# Designing a minibinder for a PEP-CTERM protein

The starting design is a 93-residue minibinder for a PEP-CTERM motif-containing protein from Betaproteobacteria. Its first strand pairs with a target strand through backbone hydrogen bonds, and a helix rests on a neighboring, largely hydrophobic patch. All structures and binding outcomes here are computed predictions, not laboratory measurements.

Target sequence: MYTATENGLTQDSLPASISSGSRSRILSFDIATGQSKAEYIYDVSPVAIAPVPADLFATNGLTDFIVVGDRQFITIERSFAVGAQTPGTPVTGNTIRLFYADARNATDVSGLESISGQNINAVTKTLLLDLSDLKHDDGTPLALDNIEGITFGPKINGMETLILVSDNNFNNAQFTQFVALQITAVPEPETNAMLLAGLALVSIIVHRGQSMAAPSNP

Starting design: GVVFVINVALVSIARASDDDDGVVVAFSKLFSLMADEDEDEEEEEEERLEFAKAILQFLSEKFPDITLSMDLGDTNTRLKVDDDGDVIVERSN

Below, residues numbered 66 or lower are the binder's, and those from 68 up are the target's. Each variant is built on, and compared with, the best design so far, called the current lead.

## 1. Do V3T and V5S hurt or help binding?

The binder's Val3 and Val5 lean on the target's Glu188 and Val186. The prediction is neither, so the starting design stays. The pose shifts and both side-chain contacts vanish, but the backbone bonds survive, suggesting that they matter more here.

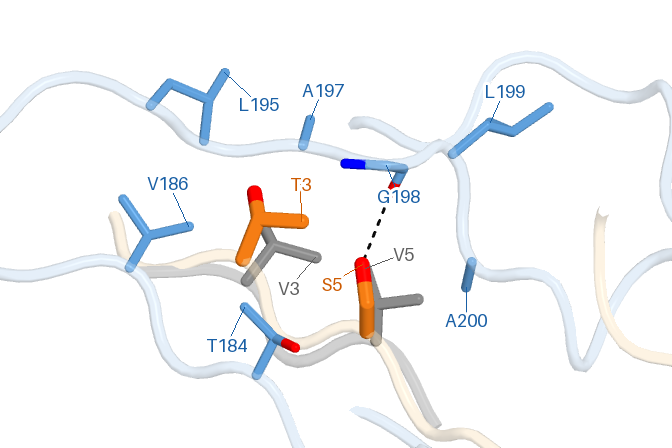
V3T and V5S near Thr184 and Val186, with old side chains gray, new ones orange and target residues blue. Dashes in these pictures mark polar contacts in a single prediction; the text counts only contacts that most of the models share.

## 2. Would I regret ordering V2I, N7D and D36E?

Val2 touches the target's Ala185, Asn7 makes a backbone bond to Gln182, and Asp36 has no steady partner. Not really: predicted binding is about the same, and the current lead stands. Ile2 and Asp7 keep those contacts, as fits a conservative swap and a bond that needs no side chain.

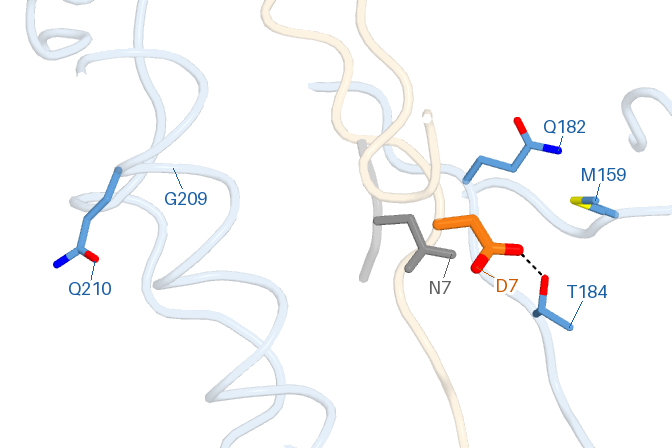
N7D near Met159, Gln182 and Thr184.

## 3. If I introduce F4K, L10D, I55P and F58M, does binding go down?

Phe4 nestles among the target's Val68, Tyr100, Leu128 and Ile183, and Leu10 meets Ala180. The helix residues Ile55 and Phe58 cover Pro154 and Ile163. Yes, predicted binding drops, and the variant is discarded. No reliable pose emerges. Charges on greasy surfaces and a proline in the helix are all plausible causes.

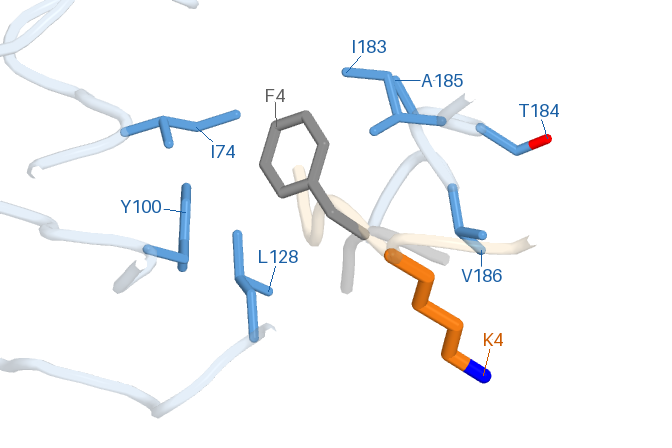
F4K near Tyr100, Leu128 and Ile183.

## 4. Does the N7D, V8N, A9W, E47Q variant hold on more tightly?

Asn7 and Val8 make backbone bonds to the target's Gln182, Ala9 grazes Leu181, and Glu47 has no steady contact. Seemingly not; its modelled grip stays similar, so it is not kept. In a shifted pose, Asn8 meets Leu134 and Leu181, while Trp9 makes little contact. Leu10 takes over Leu142 and Val179 from Val11, perhaps evening things out.

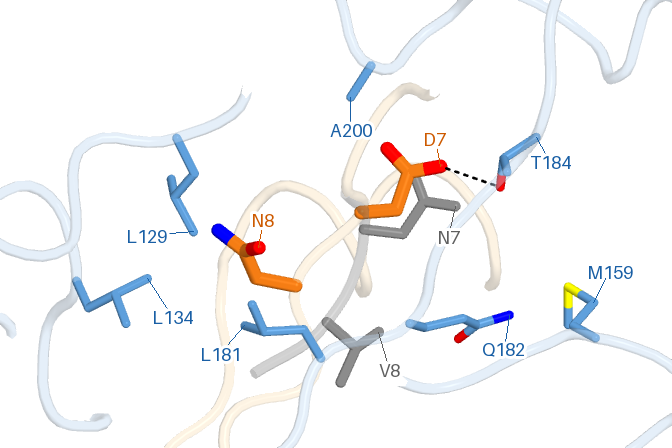
V8N and N7D near Leu134, Leu181 and Gln182.

## 5. What do V5R, F31M, F51Y and L59Q do to binding?

Val5 touches the target's Val186, and Phe31 brushes Lys135. Phe51 lies against Ile156, Thr161, Ala180 and Gln182, and Leu59 against Phe178. The swaps impair predicted binding and are dropped. With no dependable pose, one can only suspect that the more polar helix face suits its hydrophobic patch poorly.

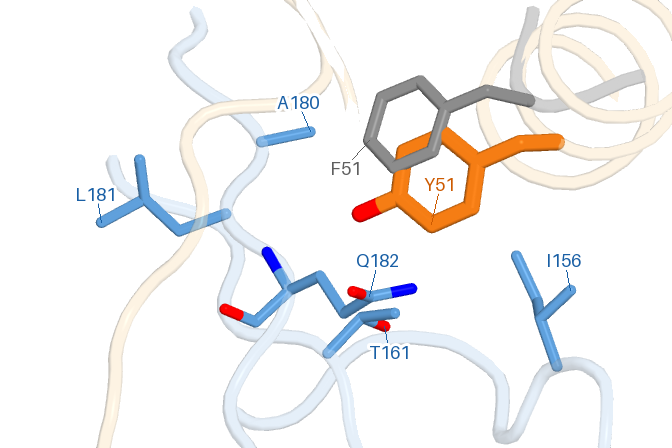
F51Y near Ile156, Thr161 and Ala180.

## 6. Do N7R, K29R and F31Y hurt or help?

Asn7 pairs with the target's Gln182, Lys29 forms a salt bridge with Asp137, and Phe31 skims the same loop. They are predicted to help, and this variant becomes the current lead. Arg7 keeps the backbone bond, Arg29 keeps the bridge, and Tyr31 settles against Lys135. A better fit to this charged loop may contribute, though no swap is tested alone.

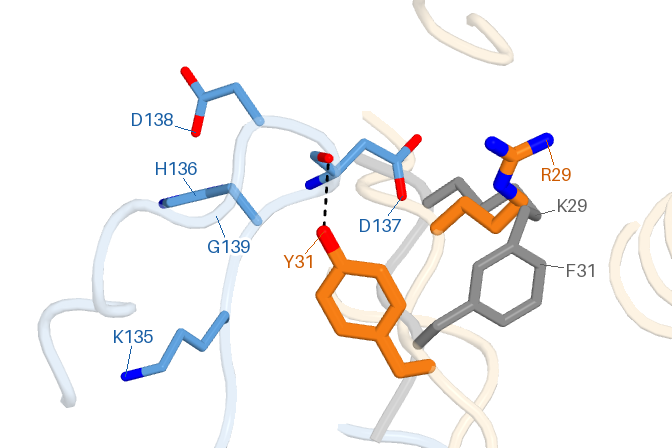
K29R and F31Y near Lys135, His136 and Asp137.

## 7. Would I regret ordering I6R, A14M and A16W?

Ile6 sits among the target's Leu128, Leu129, Leu181 and Ile183. Ala14 touches Phe170, and Ala16 touches Asn172. Not really: computed binding changes little, and the current lead stays. Arg6 leaves the hydrophobic cluster for Met159, Met14 finds Phe175, and Trp16 finds no steady partner. The start of the strand slips into a new pairing, which may accommodate the charge.

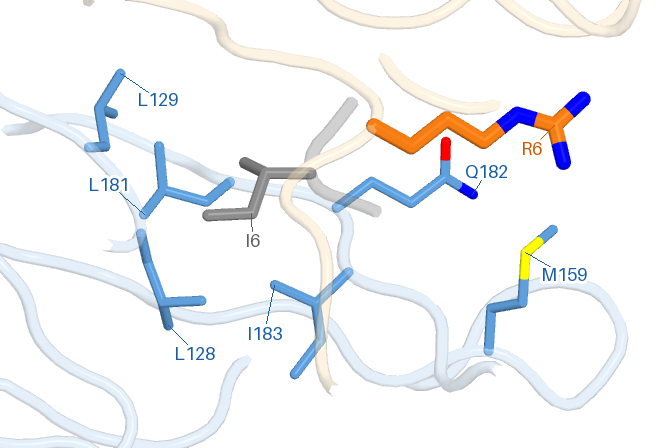
I6R near Leu128, Leu129 and Met159.

## 8. If I introduce Y31F, L33F, F51L and F63N, does binding go down?

Tyr31 rests on the target's Lys135, Leu33 on Leu129, Phe51 on the Ile156 patch, and Phe63 on Phe170 and Phe178. Yes, it is expected to drop, so none is kept. The pose is too uncertain to interpret, though Asn63 would give up aromatic packing.

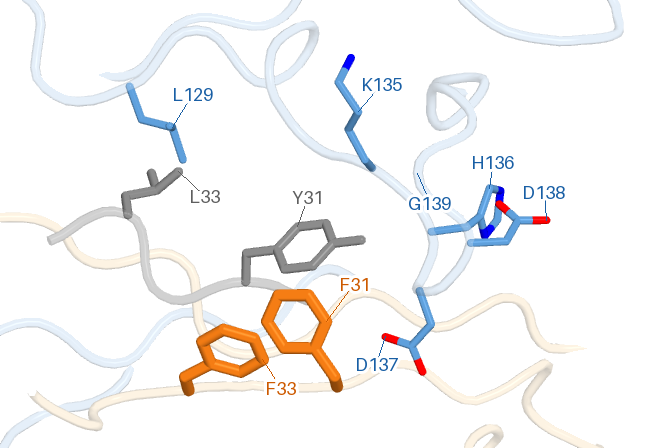
Y31F and L33F near Leu129 and Lys135, with the variant laid onto the earlier pose.

## 9. Does the L10K, L33K, F51Y, A54V variant grip more tightly?

Leu10 bonds to and lies against the target's Ala180, Leu33 touches Leu129, and Phe51 and Ala54 share Ile156. Seemingly not; its predicted grip loosens, and it is set aside. As the pose moves, Lys10 trades Ala180 for Leu142, Lys33 loses its contact, and Tyr51 covers less. Val54 adds Pro154, apparently too little to compensate.

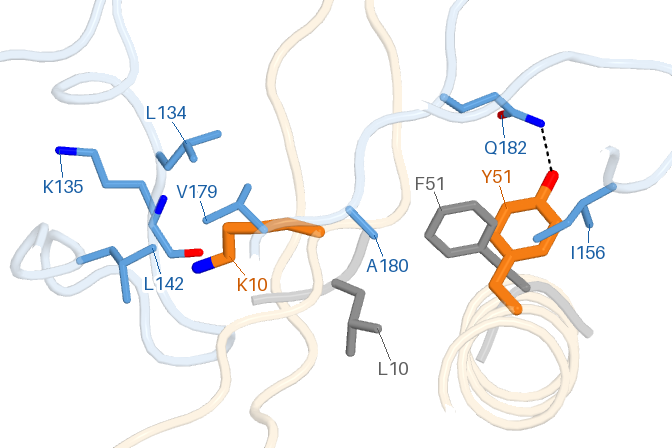
F51Y and L10K near Leu142, Ile156 and Ala180.

## 10. What do V3L, F4Y and E50Q do to binding?

Val3 pairs with the target's Val186, Phe4 fills the pocket by Tyr100, and Glu50 has no regular partner. They leave predicted binding essentially unchanged and are not carried forward. Leu3 keeps the backbone bond, while Tyr4 keeps the pocket contacts and reaches Val68. Either aromatic ring appears to fit.

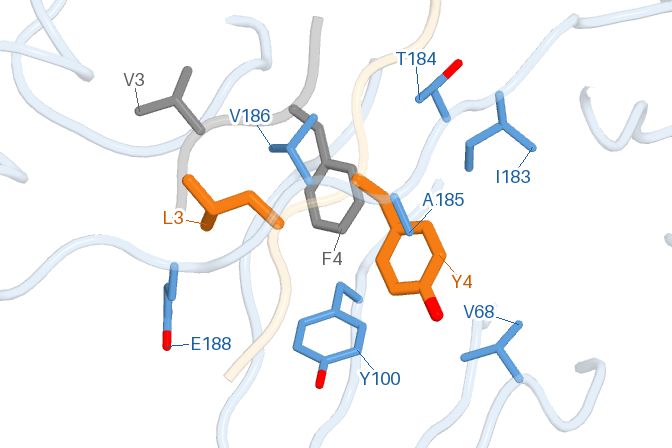
F4Y and V3L near Val68, Tyr100 and Val186.

## 11. Do V3I, A16Q, V23A and E50R hurt or help?

Val3 bonds to the target's Val186 and Ala16 touches Asn172, while Val23 and Glu50 lack steady contacts. Neither, by the prediction, so the current lead remains. Ile3 adds packing on Val186 and Glu188, but Gln16 and Arg50 only skim the target. These positions probably carry little load through their side chains.

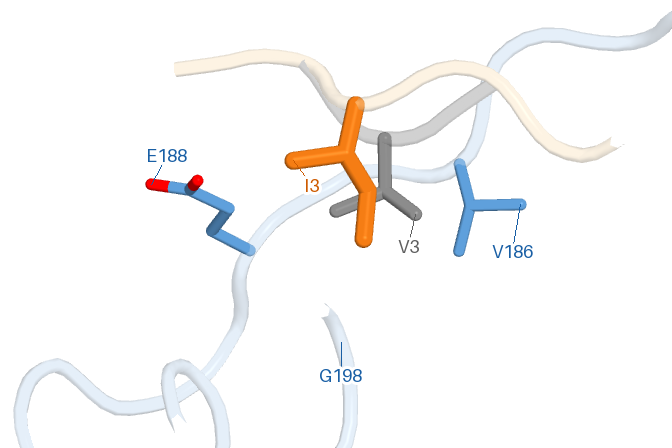
V3I near Val186 and Glu188, with the old binder laid onto the new pose.

## 12. Would I regret ordering V3P, V5K, S12A and F51I?

Val3, Val5 and Ser12 pair with the target's Val186, Thr184 and Phe178, and Phe51 spreads from Ile156 to Gln182. No, predicted binding improves, making this the current lead. Those backbone bonds survive a pose shift. Pro3 reaches Tyr100, Ala12 presses on Phe178, and Val2 moves onto Thr126 and Leu128. This new packing may outweigh Ile51 touching only Ile156.

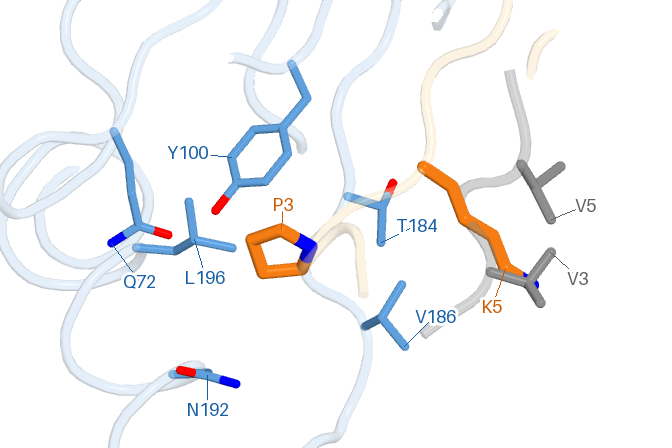
V3P and V5K near Tyr100, Thr184 and Val186, with the old binder laid onto the new pose.

## 13. If I introduce K5L, V11G, F58I and F63T, does binding go down?

Lys5 pairs with the target's Thr184, Val11 contacts Leu142 and Val179, Phe58 covers Gly153, Pro154 and Ile163, and Phe63 meets Phe170. Yes, it falls in the model, and the variant is dropped. Leu5 and Thr63 keep their partners in a shifted pose, but Gly11 hardly touches anything and Ile58 retains only Ile163. Lost hydrophobic packing is a likely cause.

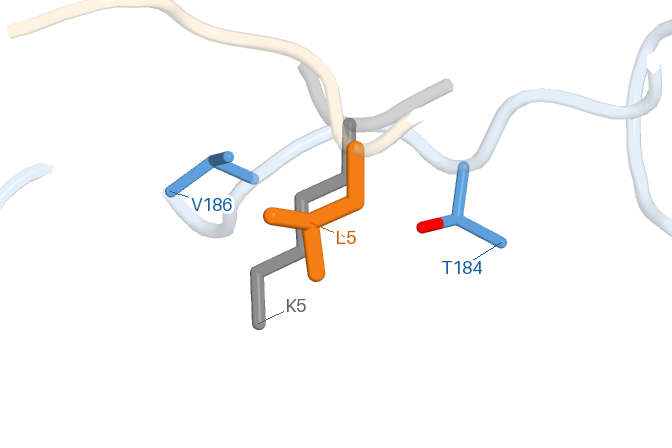
K5L near Thr184 and Val186.

## 14. Does the G1Q, A9L variant hold on more tightly?

Gly1 just brushes the target's Tyr100, while Ala9 bonds to and touches Ala180. Seemingly yes; its predicted grip tightens, and it becomes the current lead. Gln1 remains marginal, whereas Leu9 extends to Leu181 and Gln182. The larger hydrophobic side chain is the likelier contributor, although some contacts elsewhere lapse.

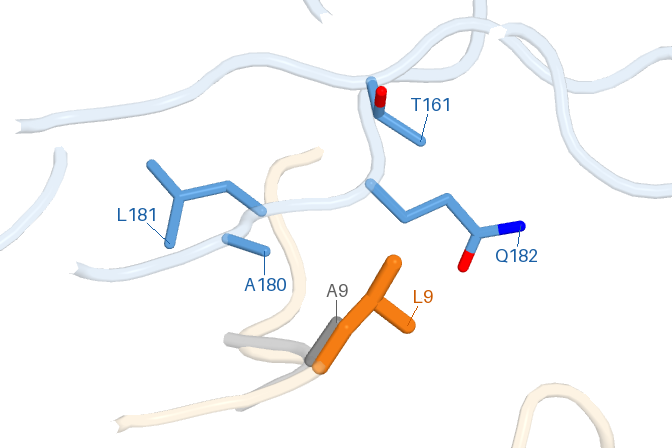
A9L near Ala180, Leu181 and Gln182.

## 15. What do I6L, I13L, E39F and I66F do to binding?

Ile6 contacts the target's Leu181 and Ile183, Ile13 grazes Gln177, Glu39 has no steady partner, and Ile66 touches Ala173. They enhance predicted binding, and all four join the current lead. Leu6 reaches Leu98, Leu128 and Leu129 while keeping Ile183, and Leu13 lies on Phe175 and Gln177. Neither new phenylalanine makes steady contact, so the leucines' fit is the more plausible explanation.

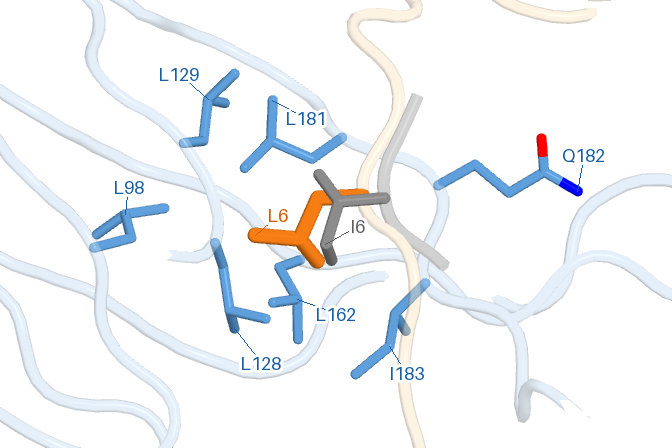
I6L near Leu98, Leu128, Leu129 and Ile183.

## 16. Do V11S and F58Y hurt or help?

Val11 sits against the target's Leu142 and Val179, and Phe58 against Gly153, Pro154 and Ile163. They are predicted to hurt badly and are discarded. No trustworthy pose remains. Each brings a hydroxyl to a nonpolar contact, where it may lack a partner, and either could be responsible.

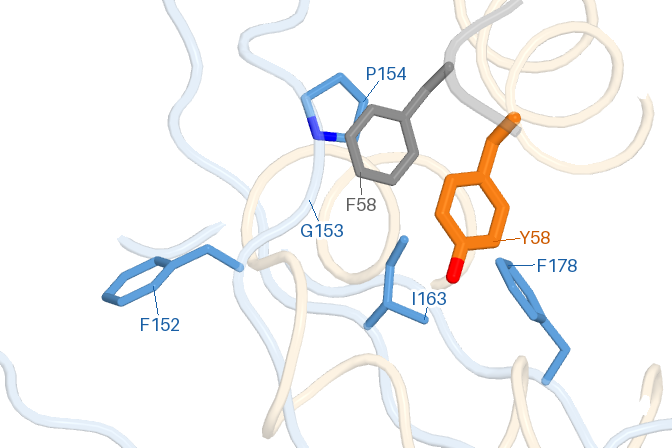
F58Y near Gly153, Pro154 and Ile163, with the variant laid onto the earlier pose.

## 17. Would I regret ordering V11S, S28K and F58Y?

Val11 and Phe58 hold the same hydrophobic sites, and Ser28 has no steady target contact. Probably; predicted binding gets far worse, and the current lead stays. Again there is no reliable pose, so adding Lys28 does not rescue the other two swaps.

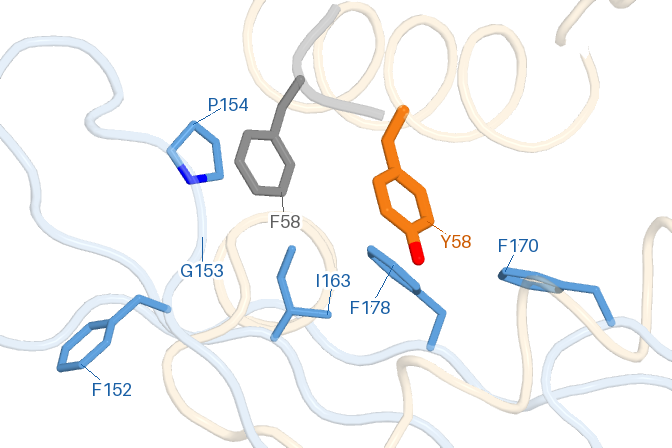
F58Y near Pro154, Ile163 and Phe178, with the variant laid onto the earlier pose.

## 18. If I introduce P3I, L6R, L13W and E47F, does binding go down?

Pro3 touches the target's Tyr100 and bonds to Val186, Leu6 fills the leucine-rich cluster, Leu13 rests on Phe175, and Glu47 grazes Asn157. Yes, predicted binding drops sharply, and nothing is kept. The pose shifts, Ile3 loses Tyr100 and the backbone bond, and Arg6 retains only Leu129. Trp13 keeps its contacts and Phe47 gains Ile156. Arg6 was tolerated in variant 7 with a new strand pairing, so the combined loss of anchoring may be the problem.

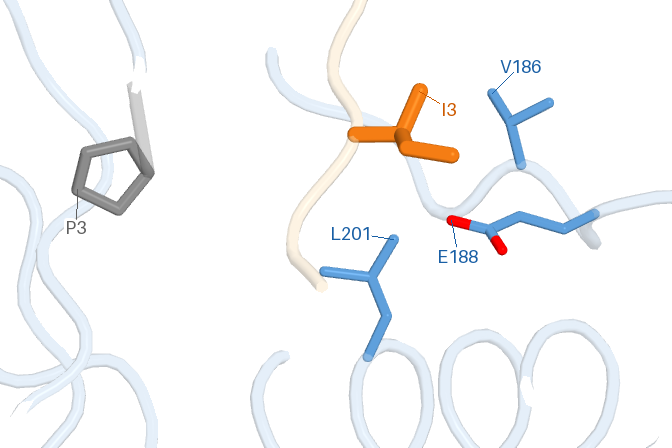
P3I near Val186 and Glu188, with the old binder laid onto the new pose.

## What does this target want from a binder?

The best design is variant 15, which also carries the swaps from variants 6, 12 and 14. Its predicted binding is far better than the starting design's, and its modelled interface is confident.

Final design: QVPFKLRVLLVALARASDDDDGVVVAFSRLYSLMADEDFDEEEEEEERLEIAKAILQFLSEKFPDFTLSMDLGDTNTRLKVDDDGDVIVERSN

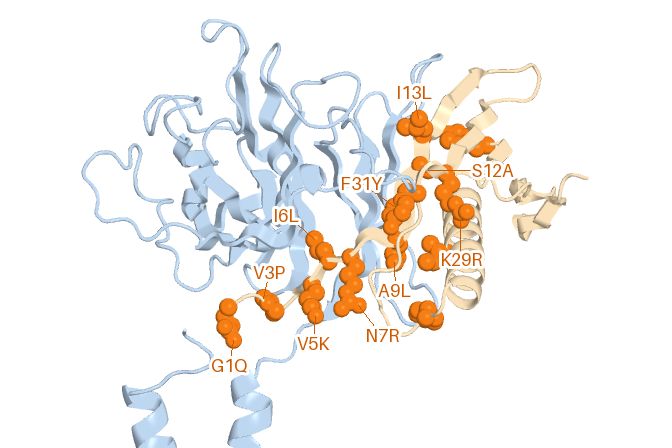
The final complex, with the target pale blue, the binder pale orange and side chains that differ from the start as orange spheres.

The predictions favor a binder strand that pairs with the target from Thr176 to Val186. Along it, they favor an aromatic ring at binder position 4 near Tyr100, leucines at 6, 9 and 13, and hydrophobic residues at 10 and 11. Positions 5 and 7 bond through the backbone and accept polar or charged side chains. On the helix, the predictions favor Phe58 over the target's Pro154 and Ile163, with hydrophobic residues at 55 and 59 against Phe178.

Because the swaps come in groups, these preferences are inferences. The predictions argue against charges at binder positions 4 and 10, a proline in the helix, and shrinking Val11 while replacing Phe58. Above all, they discourage making those last two contacts more polar together.